# Side-chain preferences at the interface of a minibinder with an ECF-type sigma factor sensor

## The starting design

The starting design was a 64-residue minibinder with three helices, set against the sensor of an ECF-type sigma factor from Flavobacteriaceae. All structures and binding effects were predicted from modelled interfaces; none was measured.

Target sequence: MKKIITILVLLISFSAFAQRGGKMNERIKAQKTAFITDKLSLTADEAAKFWPIYNAFEVKQDKIKSKDLKAVKKKIRSNPDMSDAEADELLSKILKAETELHEARTQLVKDLKKVISSKKIIRLKAAEDEFNRKLLQRLREFREKRKNKN

Starting binder sequence: QDFVPDDIDDDEQLERFREFVLDALEDDGEEGDEAFAEALAIARTNDELVLVVAQAVFEVYENQ

The binder's helices 2 and 3 lay against a hydrophobic surface that included target Met24, Ile28, Leu135, Leu136, Leu139 and Phe142. Around it, acidic binder residues formed salt bridges with target Lys70, Lys73 and Arg77 on one side, and with target Arg143 and Lys147 on the other. Each candidate was made by mutating the working design, the best binder up to that point, and was compared with it.

## The helical face and its flanking loops

The first candidate changed glycine 32 to threonine and phenylalanine 36 to glutamate, both in helix 2. Gly32 had only grazed target Arg143, whereas Phe36 had packed against target Arg140 and Arg143. The predicted effect on binding was strongly unfavorable. No reliable binding arrangement emerged. Losing the aromatic ring was a plausible cause, although the threonine could also have contributed.

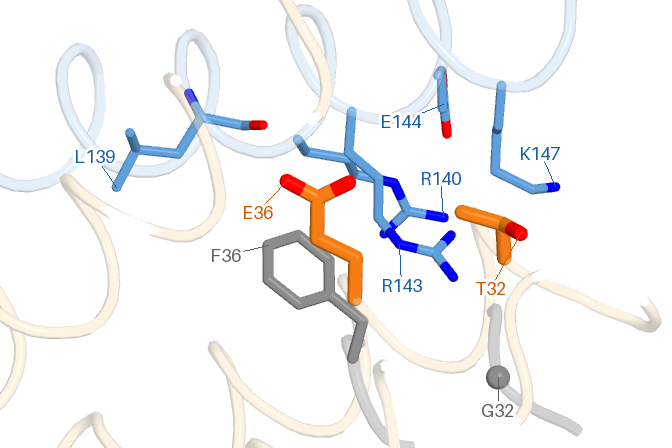
Glycine 32 to threonine and phenylalanine 36 to glutamate, overlaid on the earlier pose near target Arg140 and Arg143, with old side chains gray, new ones orange and target residues blue. Throughout, dashed lines are the polar contacts of just the one model drawn; the text counts only contacts that most of the models share.

Alanine 54 to valine was paired with glutamate 62 to aspartate. Ala54, in helix 3, had rested on target Leu139, and Glu62 had no steady partner. Relative to the working design, the pair lowered predicted affinity. Val54 reached target Met24 and Ile28 as well, while Asp62 only brushed the target. The branched valine may have crowded a close fit, but its effect was not isolated.

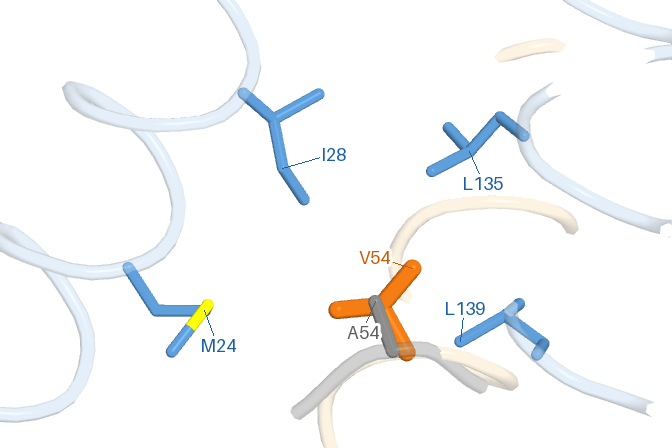
Alanine 54 to valine among target Met24, Ile28, Leu135 and Leu139.

Another candidate combined aspartate 28 to proline with alanine 37 to glutamate. The loop residue Asp28 had packed on target Lys147 and made a backbone hydrogen bond to it; Ala37, in helix 2, had no consistent contact. This binder was expected to bind more avidly, and it became the working design. Pro28 kept the packing without the hydrogen bond, and Glu37 formed a salt bridge with target Arg140. A stiffer loop, the new charge pair or both could explain the gain.

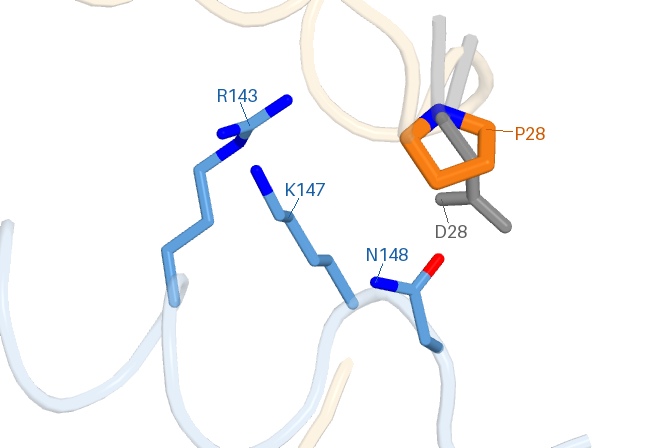
Aspartate 28 to proline beside target Arg143, Lys147 and Asn148.

Aspartate 7 to tyrosine was tested with valine 57 to isoleucine. In the working design, Asp7 lay just within reach of target Arg77, and Val57, in helix 3, packed on target Leu139 and Phe142. The candidate was predicted to bind far more weakly. Tyr7 lay against target Lys73 and Arg77, Ile57 kept the valine's partners, and binder Pro28 left target Lys147. These contacts did not reveal which mutation was responsible.

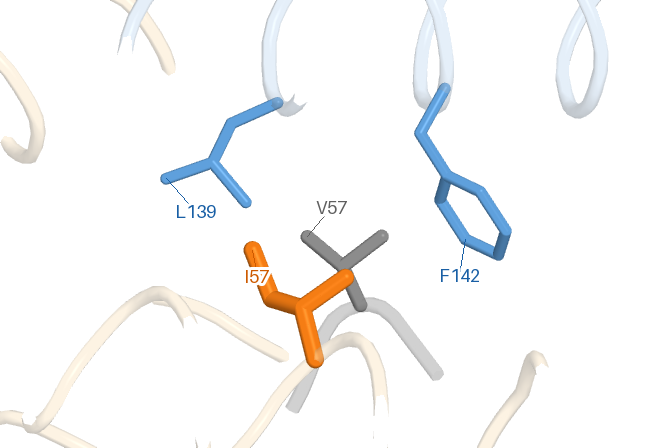
Valine 57 to isoleucine against target Leu139 and Phe142.

Phenylalanine 36 to tyrosine added a hydroxyl to the ring that now packed on target Leu139, Arg140 and Arg143. The computed effect on binding was unfavorable. Tyr36 hydrogen-bonded to the backbone of target Leu139 but left Arg140, and binder Leu25, Pro28 and Phe58 each lost packing. Accommodating the polar group probably disturbed the surrounding fit.

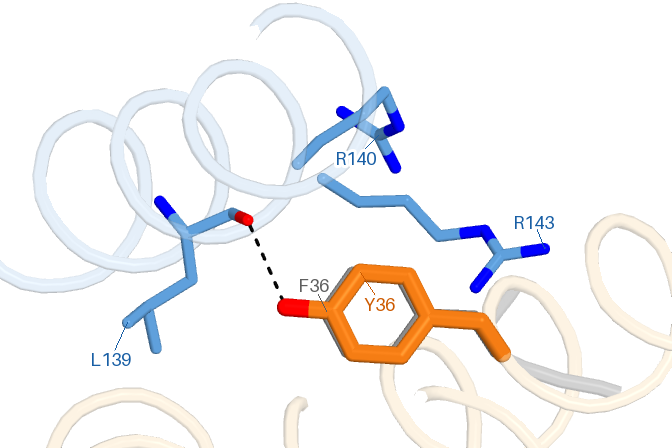
Phenylalanine 36 to tyrosine with target Leu139, Arg140 and Arg143.

Aspartate 33 to proline and leucine 40 to methionine both fell in helix 2. Asp33 had formed salt bridges with target Arg143 and Lys147, despite the like charge of target Glu144 nearby, and Leu40 had leaned on target Arg140. Together the mutations sharply lowered predicted affinity. Met40 packed on target Leu136 and Arg140, but Pro33 scarcely reached the aspartate's former partners. The lost salt bridges were the likelier cause, though neither mutation was tested alone.

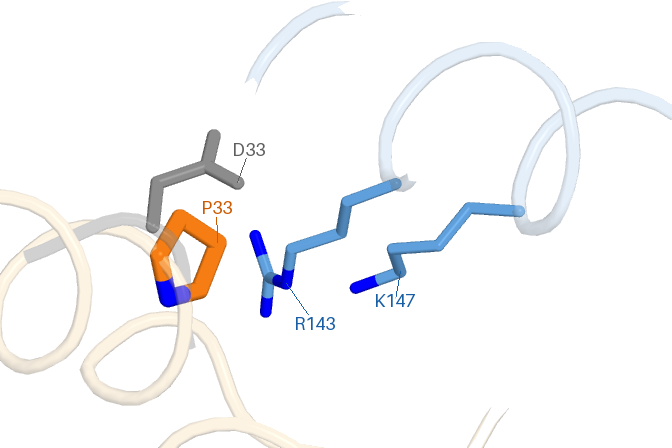
Aspartate 33 to proline next to target Arg143 and Lys147.

Glutamate 37 to tyrosine replaced the side chain that packed on target Arg140 and paired with its charge. This binder was expected to bind much less avidly than the working design. Tyr37 still touched the arginine and hydrogen-bonded to target Glu144, but the pose shifted, and binder Leu25, Pro28 and Leu51 lost contacts. A bulky neutral ring was apparently a poor substitute for a carboxylate here.

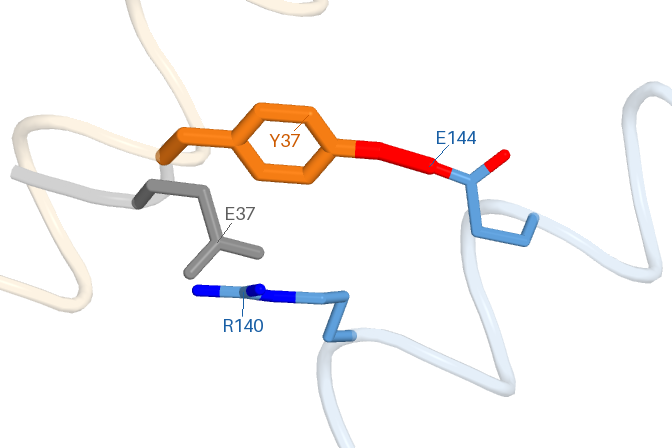
Glutamate 37 to tyrosine between target Arg140 and Glu144.

## The N-terminal loop and the helical face

Aspartate 9 to valine altered a residue in the N-terminal loop that packed on target Lys73. The candidate was predicted to bind far more strongly and became the working design. Val9 itself only skimmed target Lys70. However, binder Phe3 now packed on target Leu91, and binder Val4 on target Lys73 and Ile94. The benefit therefore seemed indirect, with a rearranged loop bringing existing hydrophobic residues onto another patch of the target.

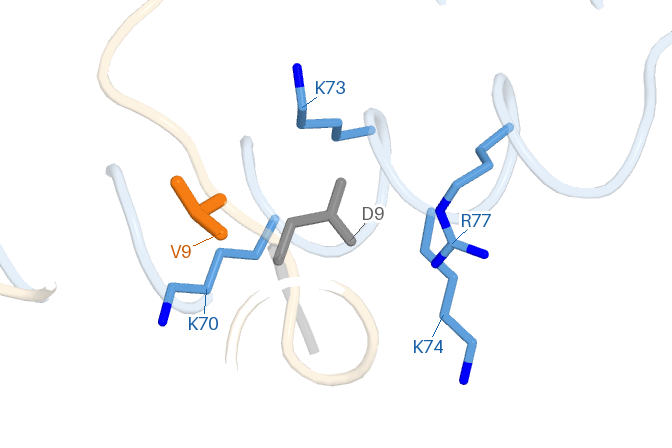
Aspartate 9 to valine near target Lys70, Lys73, Lys74 and Arg77.

Alanine 54 to methionine lengthened the small side chain resting on target Leu139. Its predicted effect on binding was unfavorable. Met54 also reached target Met24, Ile28 and Leu135, but binder Leu51 lost target Ile28, Val57 lost target Leu139, and Phe36 lost target Arg140. As the valine candidate had suggested, extra bulk here probably came at the expense of neighboring packing.

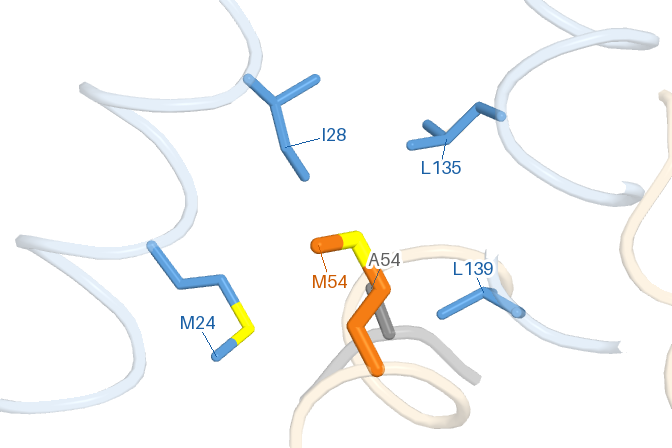
Alanine 54 to methionine among target Met24, Ile28, Leu135 and Leu139.

Tyrosine 61 to valine changed the end of helix 3, where the ring lay against target Phe142, Arg143, Arg146 and Lys147. The mutation lowered predicted affinity from the working design's level. Val61 made only marginal contact with target Arg146, although binder Ala24 and Gly32 gained backbone hydrogen bonds to target Arg143. Valine was presumably too short to cover the surface that the ring had spanned.

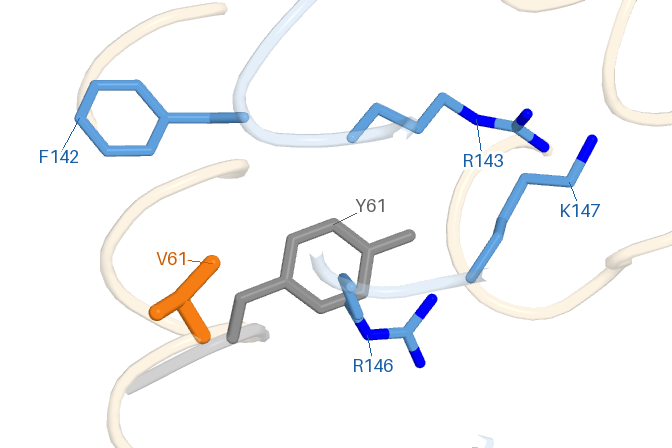
Tyrosine 61 to valine facing target Phe142, Arg143, Arg146 and Lys147.

Proline 28 to alanine was combined with phenylalanine 36 to tyrosine. Pro28 had rested on target Lys147, and Phe36 on target Leu139, Arg140 and Arg143. The binder was expected to bind far less avidly, and it could not be placed on the target with confidence. Tyr36 alone had cost less in an earlier background, so a more flexible loop may have compounded the damage.

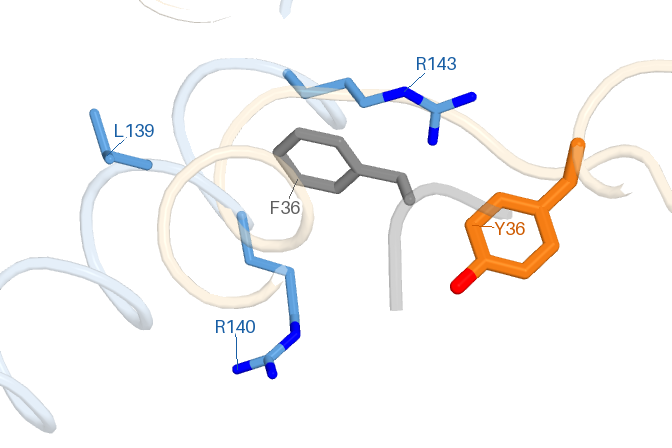
Phenylalanine 36 to tyrosine, overlaid on the earlier pose with target Leu139, Arg140 and Arg143.

## Helix 1 and the polar rim

Glutamate 12 to isoleucine, in helix 1, came with aspartate 47 to glycine, in helix 3. Glu12 had formed a salt bridge with target Arg77, and Asp47 a hydrogen bond with target Asn132. The candidate was predicted to bind about as strongly as the working design, which was retained. Ile12 packed on the arginine, while Gly47 had no steady contact. Neither polar interaction appeared essential, although opposing effects could have cancelled.

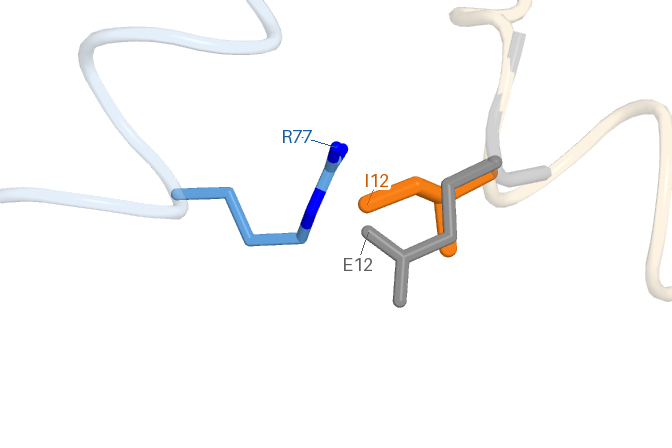
Glutamate 12 to isoleucine beside target Arg77.

Leucine 25 to phenylalanine enlarged a helix 1 residue that packed on target Arg143. The computed effect on binding was neutral, and the leucine stayed. Phe25 extended to target Phe142 and Arg146 and made a backbone hydrogen bond to Arg143, but binder Pro28, Phe36 and Leu40 each lost packing. The gains and losses seemed to balance.

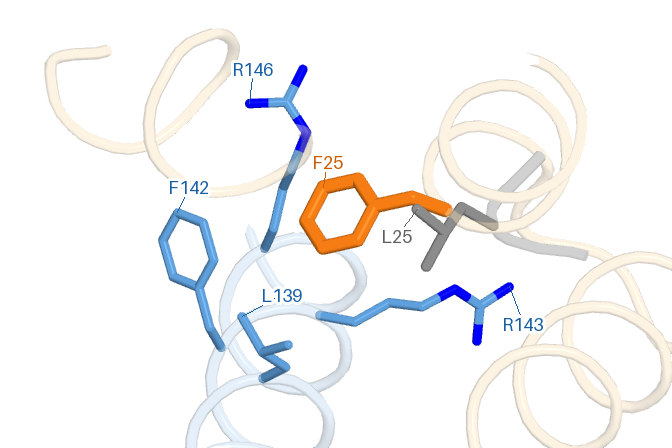
Leucine 25 to phenylalanine with target Leu139, Phe142, Arg143 and Arg146.

Valine 9 to proline changed the loop residue that lightly touched target Lys70. Against the working design, it lowered predicted affinity. Pro9 made a backbone hydrogen bond to that lysine, but binder Val4 left target Ile94, Ile8 left target Lys73, and Asp7 lost a salt bridge with target Lys65. Proline's constrained backbone probably distorted the loop arrangement that valine allowed.

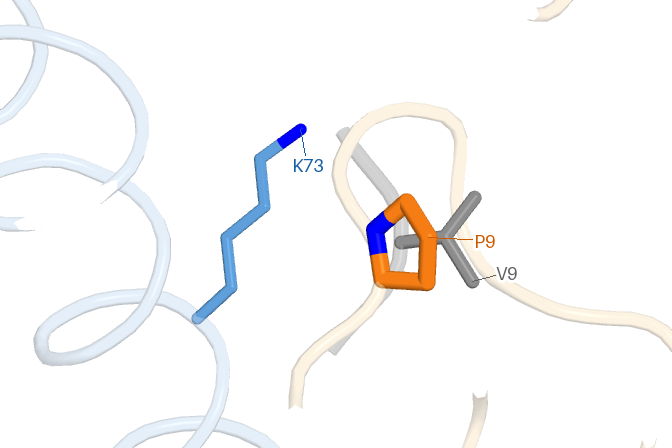
Valine 9 to proline near target Lys73.

Aspartate 11 to threonine removed a helix 1 charge that paired with target Lys70. The binder was expected to bind about as avidly as the working design, and the mutation was not kept. Thr11 found no lasting partner. The salt bridge may have been dispensable because binder Glu48 also paired with that lysine.

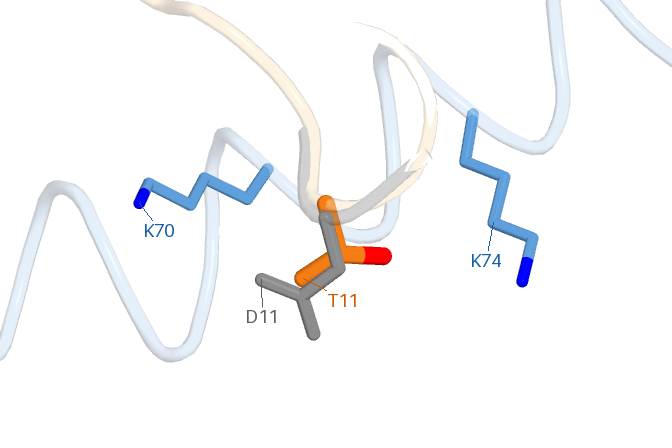
Aspartate 11 to threonine near target Lys70 and Lys74.

Aspartate 10 to phenylalanine was joined with leucine 25 to lysine. Asp10 had packed on target Lys74 and formed a salt bridge with target Arg77, while Leu25 had rested on target Arg143. The candidate was predicted to bind far more weakly. The pose shifted, placing Phe10 on target Asn25 and leaving Lys25 without steady contact, and binder Val4, Pro5 and Asp7 lost interactions. Both mutations made the binder less negative opposite basic surfaces, so either could have been responsible.

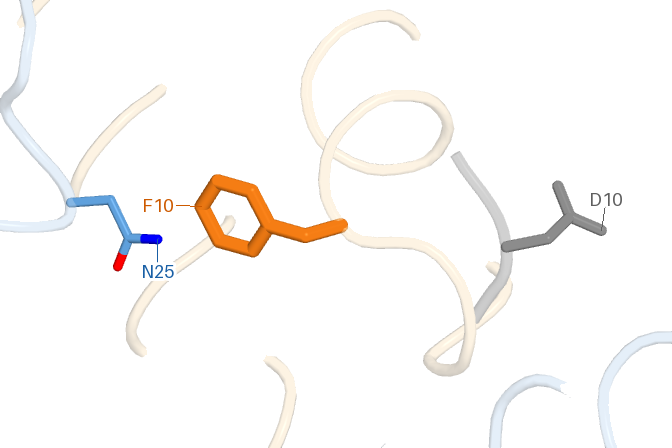
Aspartate 10 to phenylalanine near target Asn25, with the old binder overlaid on the new pose.

## What the target wants from a binder

The best design overall carried aspartate 9 to valine, aspartate 28 to proline and alanine 37 to glutamate. Its interface was modelled with confidence, and it was predicted to bind far more strongly than the starting design.

Final binder sequence: QDFVPDDIVDDEQLERFREFVLDALEDPGEEGDEAFEEALAIARTNDELVLVVAQAVFEVYENQ

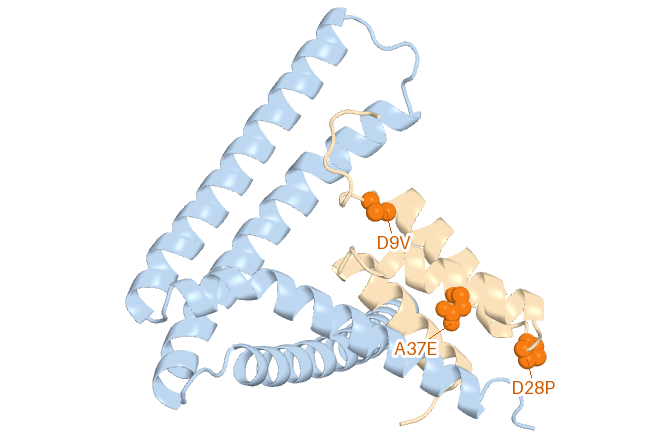
The final complex, with the target pale blue, the binder pale orange and the side chains that differ from the start as orange spheres.

The predictions favored a close hydrophobic fit around target Leu139 and Phe142, with an unsubstituted phenyl ring at binder position 36, a small alanine at 54 and a large aromatic residue at 61. Position 25 accepted leucine or phenylalanine. They also favored valine at binder position 9, which appeared to let Phe3 and Val4 settle on target Leu91 and Ile94.

At the basic rim, the predictions favored glutamate at binder position 37 opposite target Arg140. Support for the binder's Asp33, Pro28 and Asp10 was less direct, because each was replaced only alongside another mutation. Its acidic residues at 11, 12 and 47 appeared more replaceable.

The changes to avoid, according to the predictions, were a polar group at binder position 36, added bulk at 54, a short side chain at 61, tyrosine at 37 and proline at 9. New contacts at a mutated residue repeatedly failed to improve predicted binding when neighboring residues lost their own.